# Designing a nanobody against an Hpt domain-containing protein

The target was an Hpt domain-containing protein from a Myxococcales bacterium.

Target sequence: MGDLAPVPTNAIAPAVVLDELLEQVMGDREQLALLVELFLEDLPRRVSELERAIRSGDPEQVRRAAHPMKGACAQLGAEPARQAMCAIEQAGKQRDVAQAEELADTGYAELKRLADTLREALTAGDQP

Starting nanobody, numbered sequentially along the chain: QVKLEESGGGSVQTGGSLRLTCAASGRTDDILLYGWFRQAPGKEREFVSGIIVSSGRTGYADSVKGRFTISRDNAKNTVDLQMNSLKPEDTAIYYCAAISRDQQNPFGLSDNYWGQGTQVTVSS

Backbone model:
């Protein structure tokens, strides 16, 4: 109760729920590591494609670039990043590239947060 | 769009070796990862080994590490699994799998491309 009005905060949703991802691969950490490494390896290309699509001003290119990113995030169970890509995809479907551009910074931040979480999981998974 | 065909299965005694080959055809330029899985009778399918096409990075299940080697021939669009020091516990149907760039479900087993499987039997 002090002089500060607390900001009500719910726990920020995790970028990905790693225990659920591990269950999808039957607990096999090597398979999980390969899939995570594949995602991380491909991510810069996918981000560059989205950036280029937004710069083009073509809403169909924005939709096409965001759609597979949304799918990859969905597969990881990376719900915050999936929602961010979904919003950008929807802006493209509505032919609103200005909105997609406004959403892009949030989307890139969520993808970075996801990537950081996954990289940390790879190094933790290397521990005996 | 992608077809995978396994070959090289058969019967060997404990301690023997076999080499499995997976031949990919169709739209192979989009394949990002190849894997080998196996399923013994009454058990769930399990990961054996995988290789990322671009980097050559490999992974192995603990049960096969040091005995099995995965390799890829880019020119032939084939992935091999060299299996040495085979044990009766390695008896299973072995499946080749692939993940492509245009799939929306890179972690889902139901969305991987799968071969028909090849039987490996290791006798005592």

All structures and binding effects described here were computed, not measured.

## Round 1: Leu32 to Trp

The variant with Leu32 to Trp in the binder's CDR1 was predicted to bind far less strongly than its parent, the starting design. Leucine had rested against the target's Leu38. With tryptophan, no reliable binding pose emerged, perhaps because the large, rigid ring did not fit. The substitution was dropped.

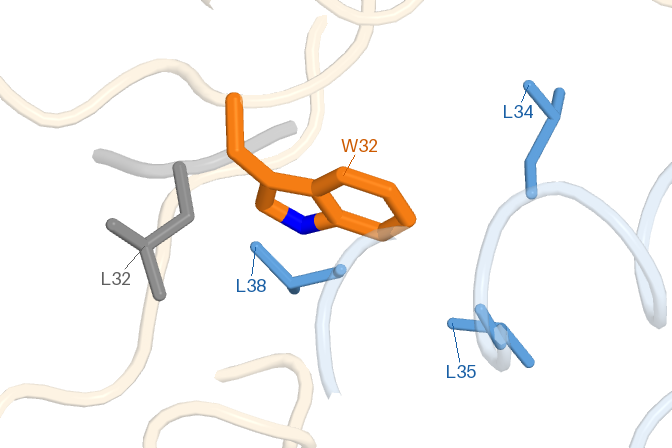
Leu32 to Trp near target Leu34, Leu35 and Leu38, with the old side chain in gray, the new one in orange and target residues in blue. The close-ups each come from a single predicted structure, whose polar contacts are dashed; only those that persist from model to model count as bonds in the text.

## Round 2: Leu32 to Arg

The predicted effect of Leu32 to Arg was an improvement in binding. Arginine kept the contact with target Leu38 and added a salt bridge to Asp42. Its flexible stem could probably stand in for leucine while its charged tip reached the acid. Elsewhere, binder Ile99 gained contact with Leu38, and binder Phe47 lost contact with target Glu30. This variant became the parent.

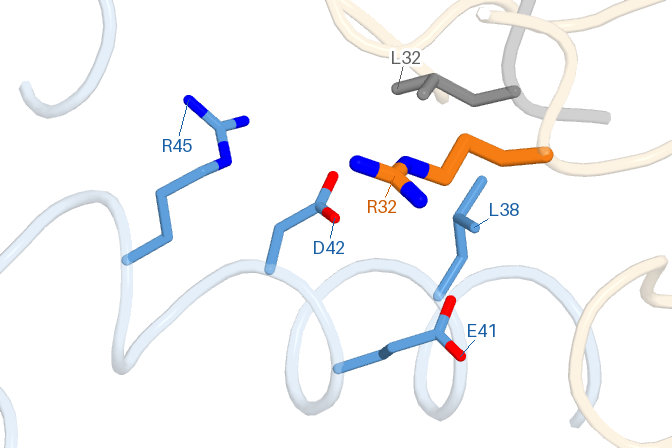
Leu32 to Arg with target Leu38, Glu41, Asp42 and Arg45.

## Round 3: Pro106 to Val and Gly108 to Asp

Introducing Pro106 to Val and Gly108 to Asp into CDR3 increased the predicted affinity. Neither old residue had a consistent target contact in the parent. Val106 settled against target Leu38 and Phe39, while Asp108 only grazed Gln75. Nearby, binder Gln104 gained a backbone hydrogen bond to target Arg46, and binder Asn105 met Ala72.

Covering hydrophobic surface with valine was a plausible benefit, but replacing proline and glycine can also reshape a loop, and neither substitution was tested alone. Both were carried forward in the new parent.

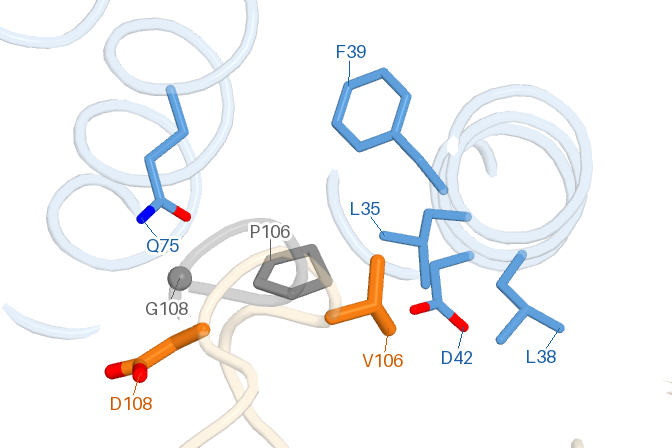
Pro106 to Val and Gly108 to Asp with target Leu35, Leu38, Phe39, Asp42 and Gln75.

## Round 4: Gln103 to Asn

Modeling suggested that, with Gln103 to Asn in CDR3, the binder retained its affinity. Both residues hydrogen-bonded to target Arg46 through their backbone, which may explain why a shorter side chain mattered little. The parent stayed.

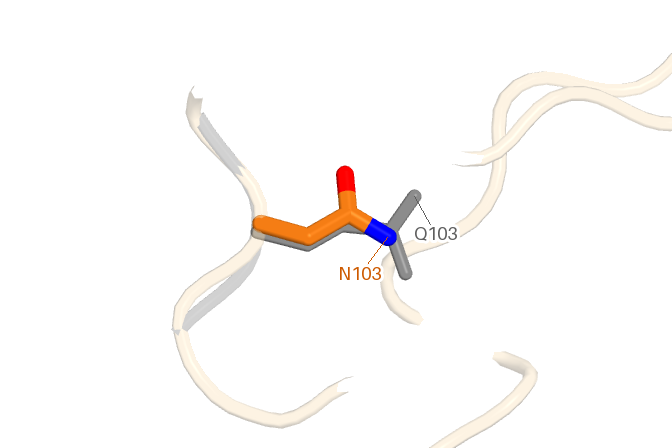
Gln103 to Asn, with no target residue close enough to be drawn.

## Round 5: Gln104 to Pro and Asn112 to Ala

Together, Gln104 to Pro and Asn112 to Ala in CDR3 left predicted binding about where it was. Proline kept glutamine's contact with target Pro68 but lost its hydrogen bonds to Arg46. Position 112 engaged the target in neither form. Binder Phe107 gained a backbone hydrogen bond to target Gln75, possibly offsetting the loss. Neither substitution was kept.

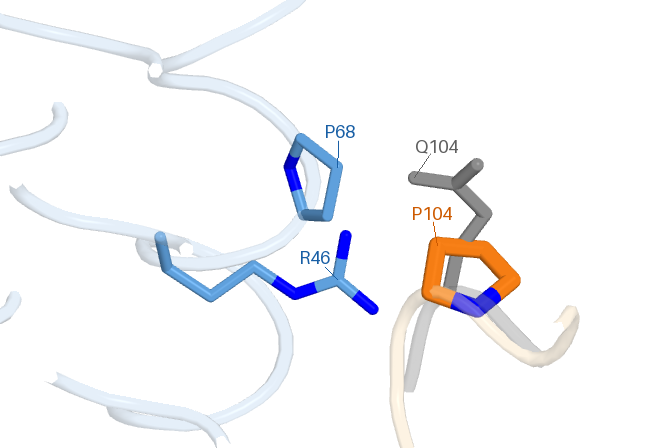
Gln104 to Pro with target Arg46 and Pro68.

## Round 6: Leu33 to Tyr and Ser100 to Thr

The variant combining Leu33 to Tyr in CDR1 with Ser100 to Thr in CDR3 was expected to bind about as strongly as the parent. Tyrosine lay against target Leu34 and Leu38 as leucine had, so the ring apparently did the same hydrophobic job. Position 100 made no lasting contact either way, and binder Gln104 lost its backbone bond to target Arg46. The parent stayed.

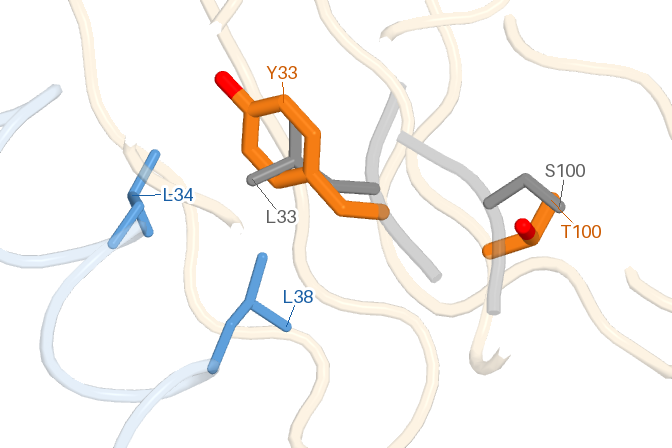
Leu33 to Tyr and Ser100 to Thr with target Leu34 and Leu38.

## Round 7: Gln103 to Val and Asp108 to Ser

The computed effect of Gln103 to Val with Asp108 to Ser was roughly neutral. Val103 only brushed target Arg46, without the backbone hydrogen bond, and Ser108 lost aspartate's faint contact with Gln75. In the framework, binder Lys65 came to rest against target Glu30. The result suggested that Asp108 was not essential to the gain in round 3. Neither substitution was kept.

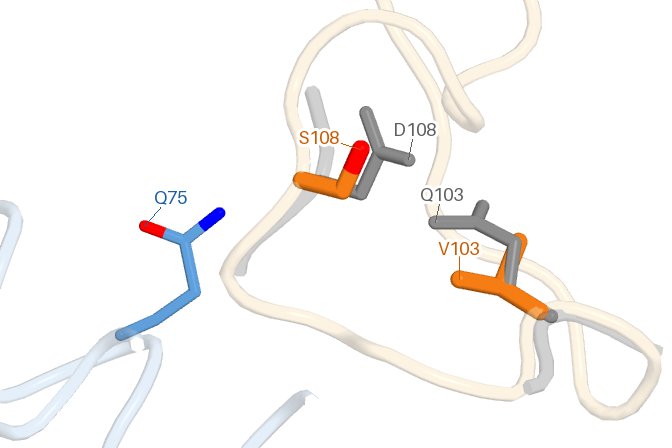
Gln103 to Val and Asp108 to Ser with target Gln75.

## Round 8: Phe107 to Lys

Introducing Phe107 to Lys into CDR3 decreased the predicted affinity. The phenylalanine had nestled among target Leu35, Val36, Phe39, Ala72, Gln75 and Leu76, whereas lysine reached only Gln75. Binder Asn105 and Val106 also lost their respective contacts with Ala72 and Phe39. A charged side chain probably could not replace a ring in this largely hydrophobic pocket, and the substitution was dropped.

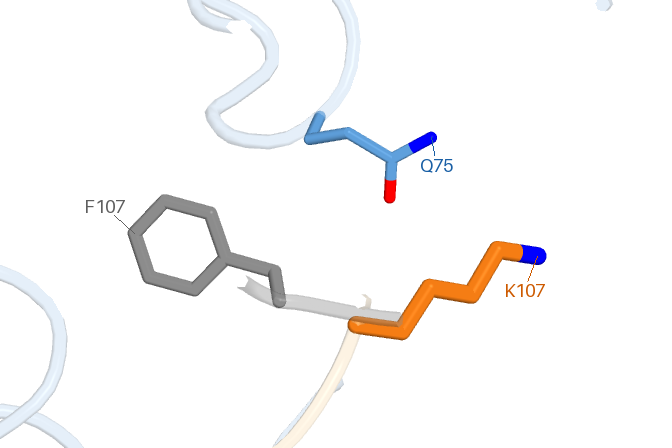
Phe107 to Lys with target Gln75, the old binder laid onto the new pose.

## Round 9: Leu33 to Ile and Ile51 to Thr

Modeling suggested that, with Leu33 to Ile in CDR1 and Ile51 to Thr in CDR2, the binder lost affinity. Ile33 still lay against target Leu34 and Leu38, and Thr51 gave up only a marginal contact with Leu34. These small differences did not explain the decline or show which substitution caused it. Both were dropped.

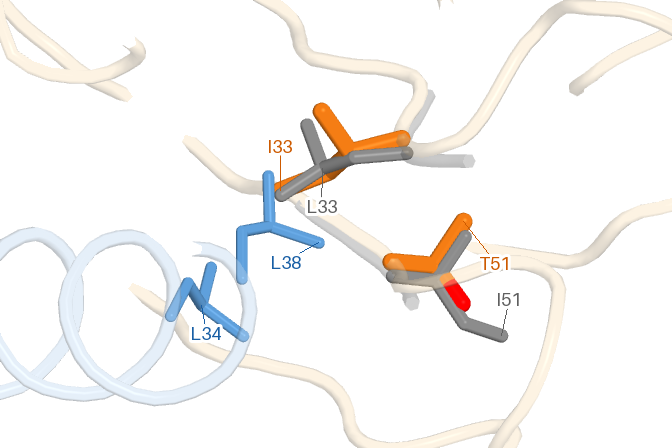
Leu33 to Ile and Ile51 to Thr with target Leu34 and Leu38.

## Round 10: Ser100 to Thr

On its own, Ser100 to Thr made no real difference to predicted binding. Neither small hydroxyl side chain engaged the target. This suggested that round 6 had combined two harmless substitutions, with no hidden gain canceled by a loss. The parent stayed.

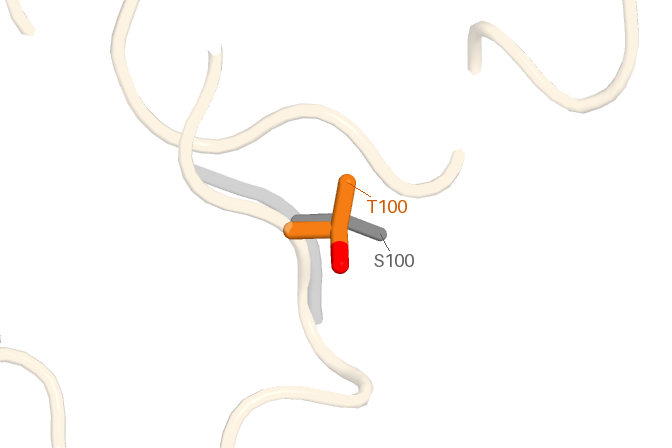
Ser100 to Thr, with no target residue near enough to be shown.

## Round 11: Gly59 to Asp

The variant with Gly59 to Asp in CDR2 was predicted to bind less strongly than the parent. Glycine had skimmed target Glu30 and Leu34. Aspartate pressed against both, placing its negative charge beside Glu30, and binder Asp62 also ended up near that acid.

Binder Phe37 and Phe47 gained contacts with target Gln31 and Glu30, respectively, but binder Tyr60 lost its backbone hydrogen bond to Glu30 and Val106 lost contact with Leu38. Charge repulsion likely outweighed the added packing. The substitution was dropped.

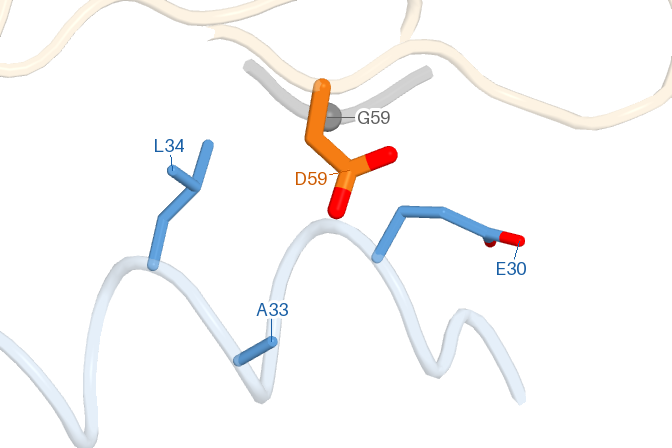
Gly59 to Asp with target Glu30, Ala33 and Leu34.

## Round 12: Arg57 to Tyr and Ile99 to Leu

The predicted effect of Arg57 to Tyr in CDR2 with Ile99 to Leu in CDR3 was a large reduction in binding. Tyrosine still lay against target Leu34 and Glu37 but could not form arginine's salt bridges to Glu37 and Asp126. Leu99 only grazed target Leu35 and Leu38, where isoleucine had sat firmly on Leu38.

Hydrogen bonds also disappeared between binder Arg32 and the Leu38 backbone, binder Ser55 and Glu37, and the binder's Gln104 backbone and Arg46. Losing the positive charge was a plausible cause, though its share could not be separated. Both substitutions were dropped.

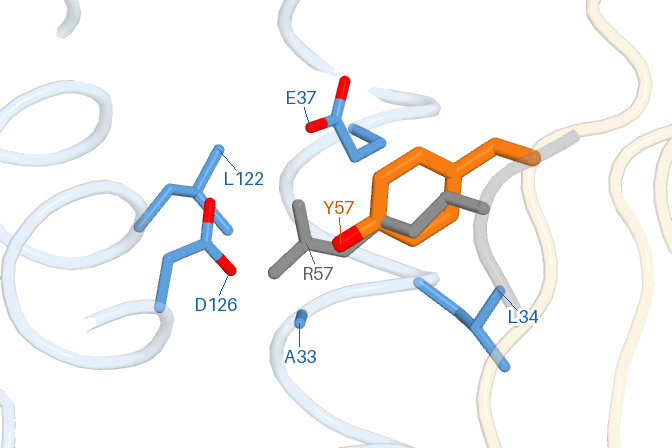
Arg57 to Tyr with target Ala33, Leu34, Glu37, Leu122 and Asp126.

## Round 13: Leu33 to Tyr and Gln103 to Asn

Introducing Leu33 to Tyr with Gln103 to Asn left the predicted affinity essentially unchanged. Tyr33 kept the contacts with target Leu34 and Leu38, and Asn103 kept the backbone bond to Arg46. Binder Ile99 and Val106 both lost contact with Leu38, at no evident net cost. The parent stayed.

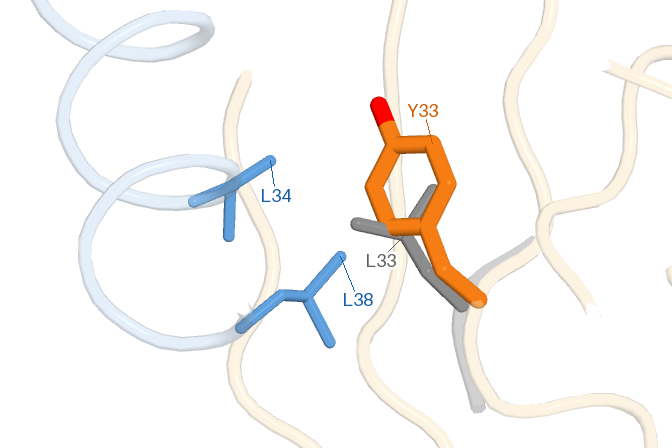
Leu33 to Tyr with target Leu34 and Leu38.

## Round 14: Asp111 to Glu

Modeling suggested that, with Asp111 to Glu in CDR3, the binder held on to its affinity. The charge was conserved and neither acid had a consistent target contact, so the extra length probably had nothing to act on. The substitution was not kept.

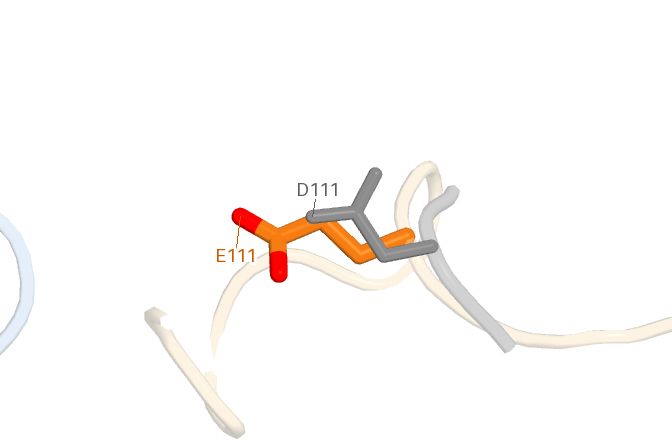
Asp111 to Glu, with no target residue close enough to appear.

## Round 15: Gln104 to Pro and Val106 to Ile

Pairing Gln104 to Pro with Val106 to Ile reduced predicted binding. Pro104 lost the side-chain hydrogen bond to target Arg46 but kept the backbone bond and the Pro68 contact. Ile106 added target Leu35 to valine's contacts with Leu38 and Phe39, while binder Phe37 and Phe47 gained contacts with Gln31 and Glu30.

The contacts offered no clear explanation. Pro104 had been tolerated in round 5, which cast some suspicion on the bulkier isoleucine, but that was never tested alone. Both were dropped.

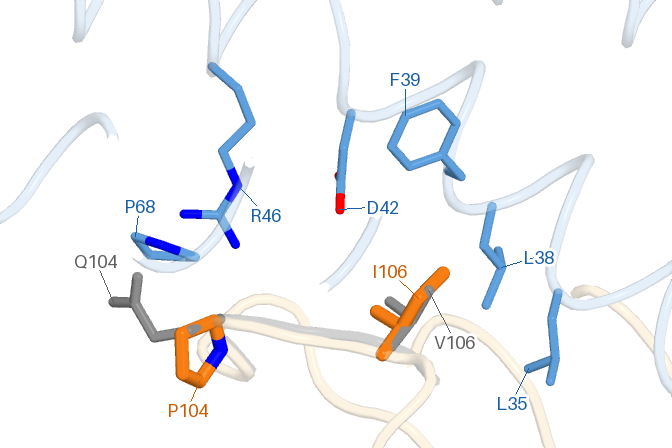
Val106 to Ile and Gln104 to Pro with target Leu35, Leu38, Phe39, Asp42, Arg46 and Pro68.

## Round 16: Leu109 to Arg

The variant with Leu109 to Arg in CDR3 was predicted to bind about as well as the parent. Leucine had leaned on target Leu35, while arginine only brushed Gln31. The hydrophobic contact apparently contributed little. The parent stayed.

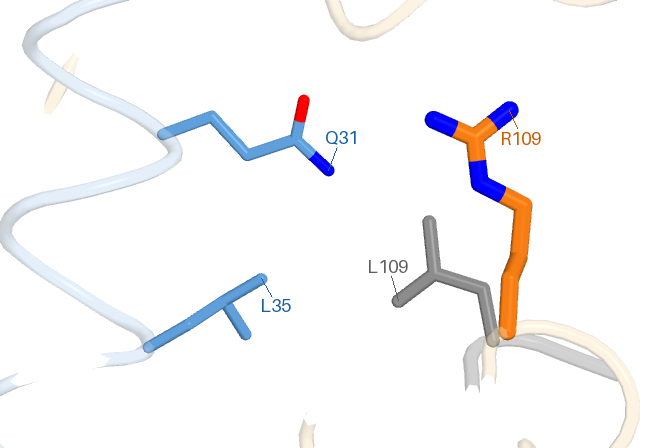
Leu109 to Arg with target Gln31 and Leu35.

## Round 17: Leu109 to Gln

The modeled effect of Leu109 to Gln on binding was about neutral. Glutamine also traded target Leu35 for a glancing contact with Gln31. With hydrophobic, positive and neutral polar residues all tolerated, this position probably lay at the rim of the interface. The substitution was not kept.

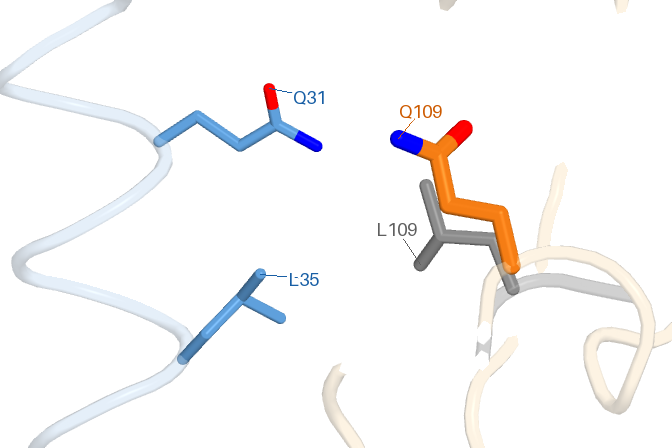
Leu109 to Gln with target Gln31 and Leu35.

## Round 18: Thr58 to Val and Asn105 to Leu

Introducing Thr58 to Val in CDR2 and Asn105 to Leu in CDR3 lowered the predicted affinity. Position 58 stayed in light contact with target Glu30 and Leu34. Position 105, however, moved from target Ala72 to Leu38 and Phe39, and binder Val106 left those residues to lie against Gln75 and form a backbone hydrogen bond with it. Binder Phe107 reached target Leu21, and Gln104 lost its backbone bond to Arg46.

Leucine may have competed for valine's hydrophobic site and rearranged the loop, although the two substitutions were not separated. Both were dropped.

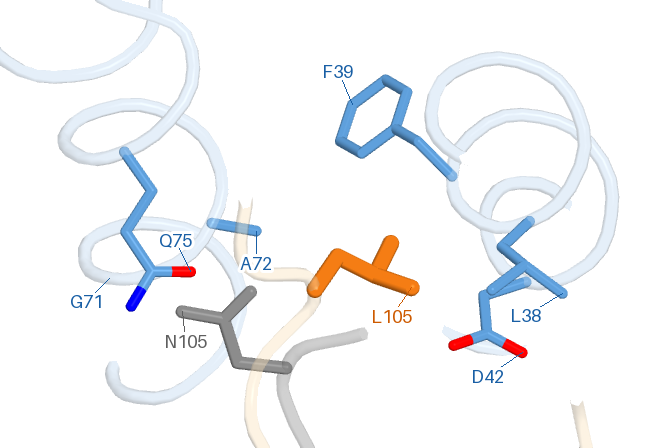
Asn105 to Leu with target Leu38, Phe39, Asp42, Gly71, Ala72 and Gln75.

## What this target wants from a binder

The best design was the one from round 3, carrying Leu32 to Arg, Pro106 to Val and Gly108 to Asp. It was predicted to bind far better than the starting nanobody, with moderate confidence in the modeled interface.

Final sequence: QVKLEESGGGSVQTGGSLRLTCAASGRTDDIRLYGWFRQAPGKEREFVSGIIVSSGRTGYADSVKGRFTISRDNAKNTVDLQMNSLKPEDTAIYYCAAISRDQQNVFDLSDNYWGQGTQVTVSS

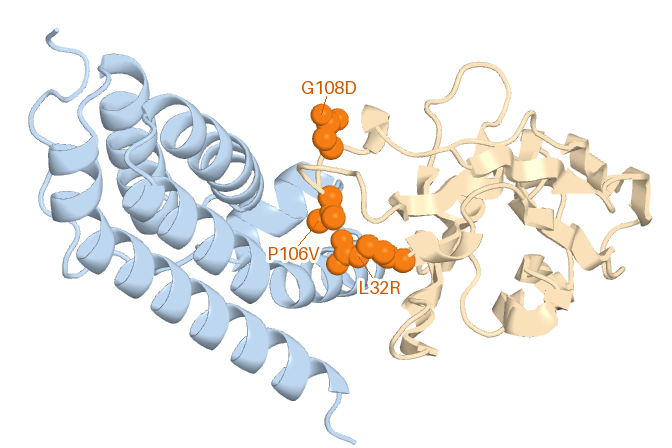
The final complex, with the target in pale blue, the binder in pale orange and the side chains that differ from the start as orange spheres.

The predictions favored hydrophobic cover for the target's helical face. Binder Phe107 filled the pocket around target Leu35, Phe39 and Leu76, with the compact Val106 beside it on Leu38 and Phe39. Binder Leu33, Ile52 and Ile99 also lay on Leu38, and Leu33, Phe47 and Ile52 covered Leu34. Tyrosine was tolerated at position 33.

Around that core, the predictions favored positive or hydrogen-bonding partners for the target's acids. In the final model, binder Arg32 paired with Glu41 and Asp42, Arg57 with Glu37 and Asp126, and Lys65 with Glu30, while Ser54 and Ser55 bonded to Glu41 and Glu37. Of these, only Arg32 was tested alone. Binder positions 100, 103, 108, 109, 111 and 112 tolerated the substitutions tried.

The clearest things to avoid, by these predictions, were tryptophan at binder position 32, lysine in place of Phe107, and an acid at position 59 facing target Glu30. Replacing Arg57 and Ile99 together was also strongly disfavored. Variants carrying Leu105 or Ile106 fared worse too, although each held a second substitution, so extra hydrophobic bulk in CDR3 was no guarantee of better predicted binding.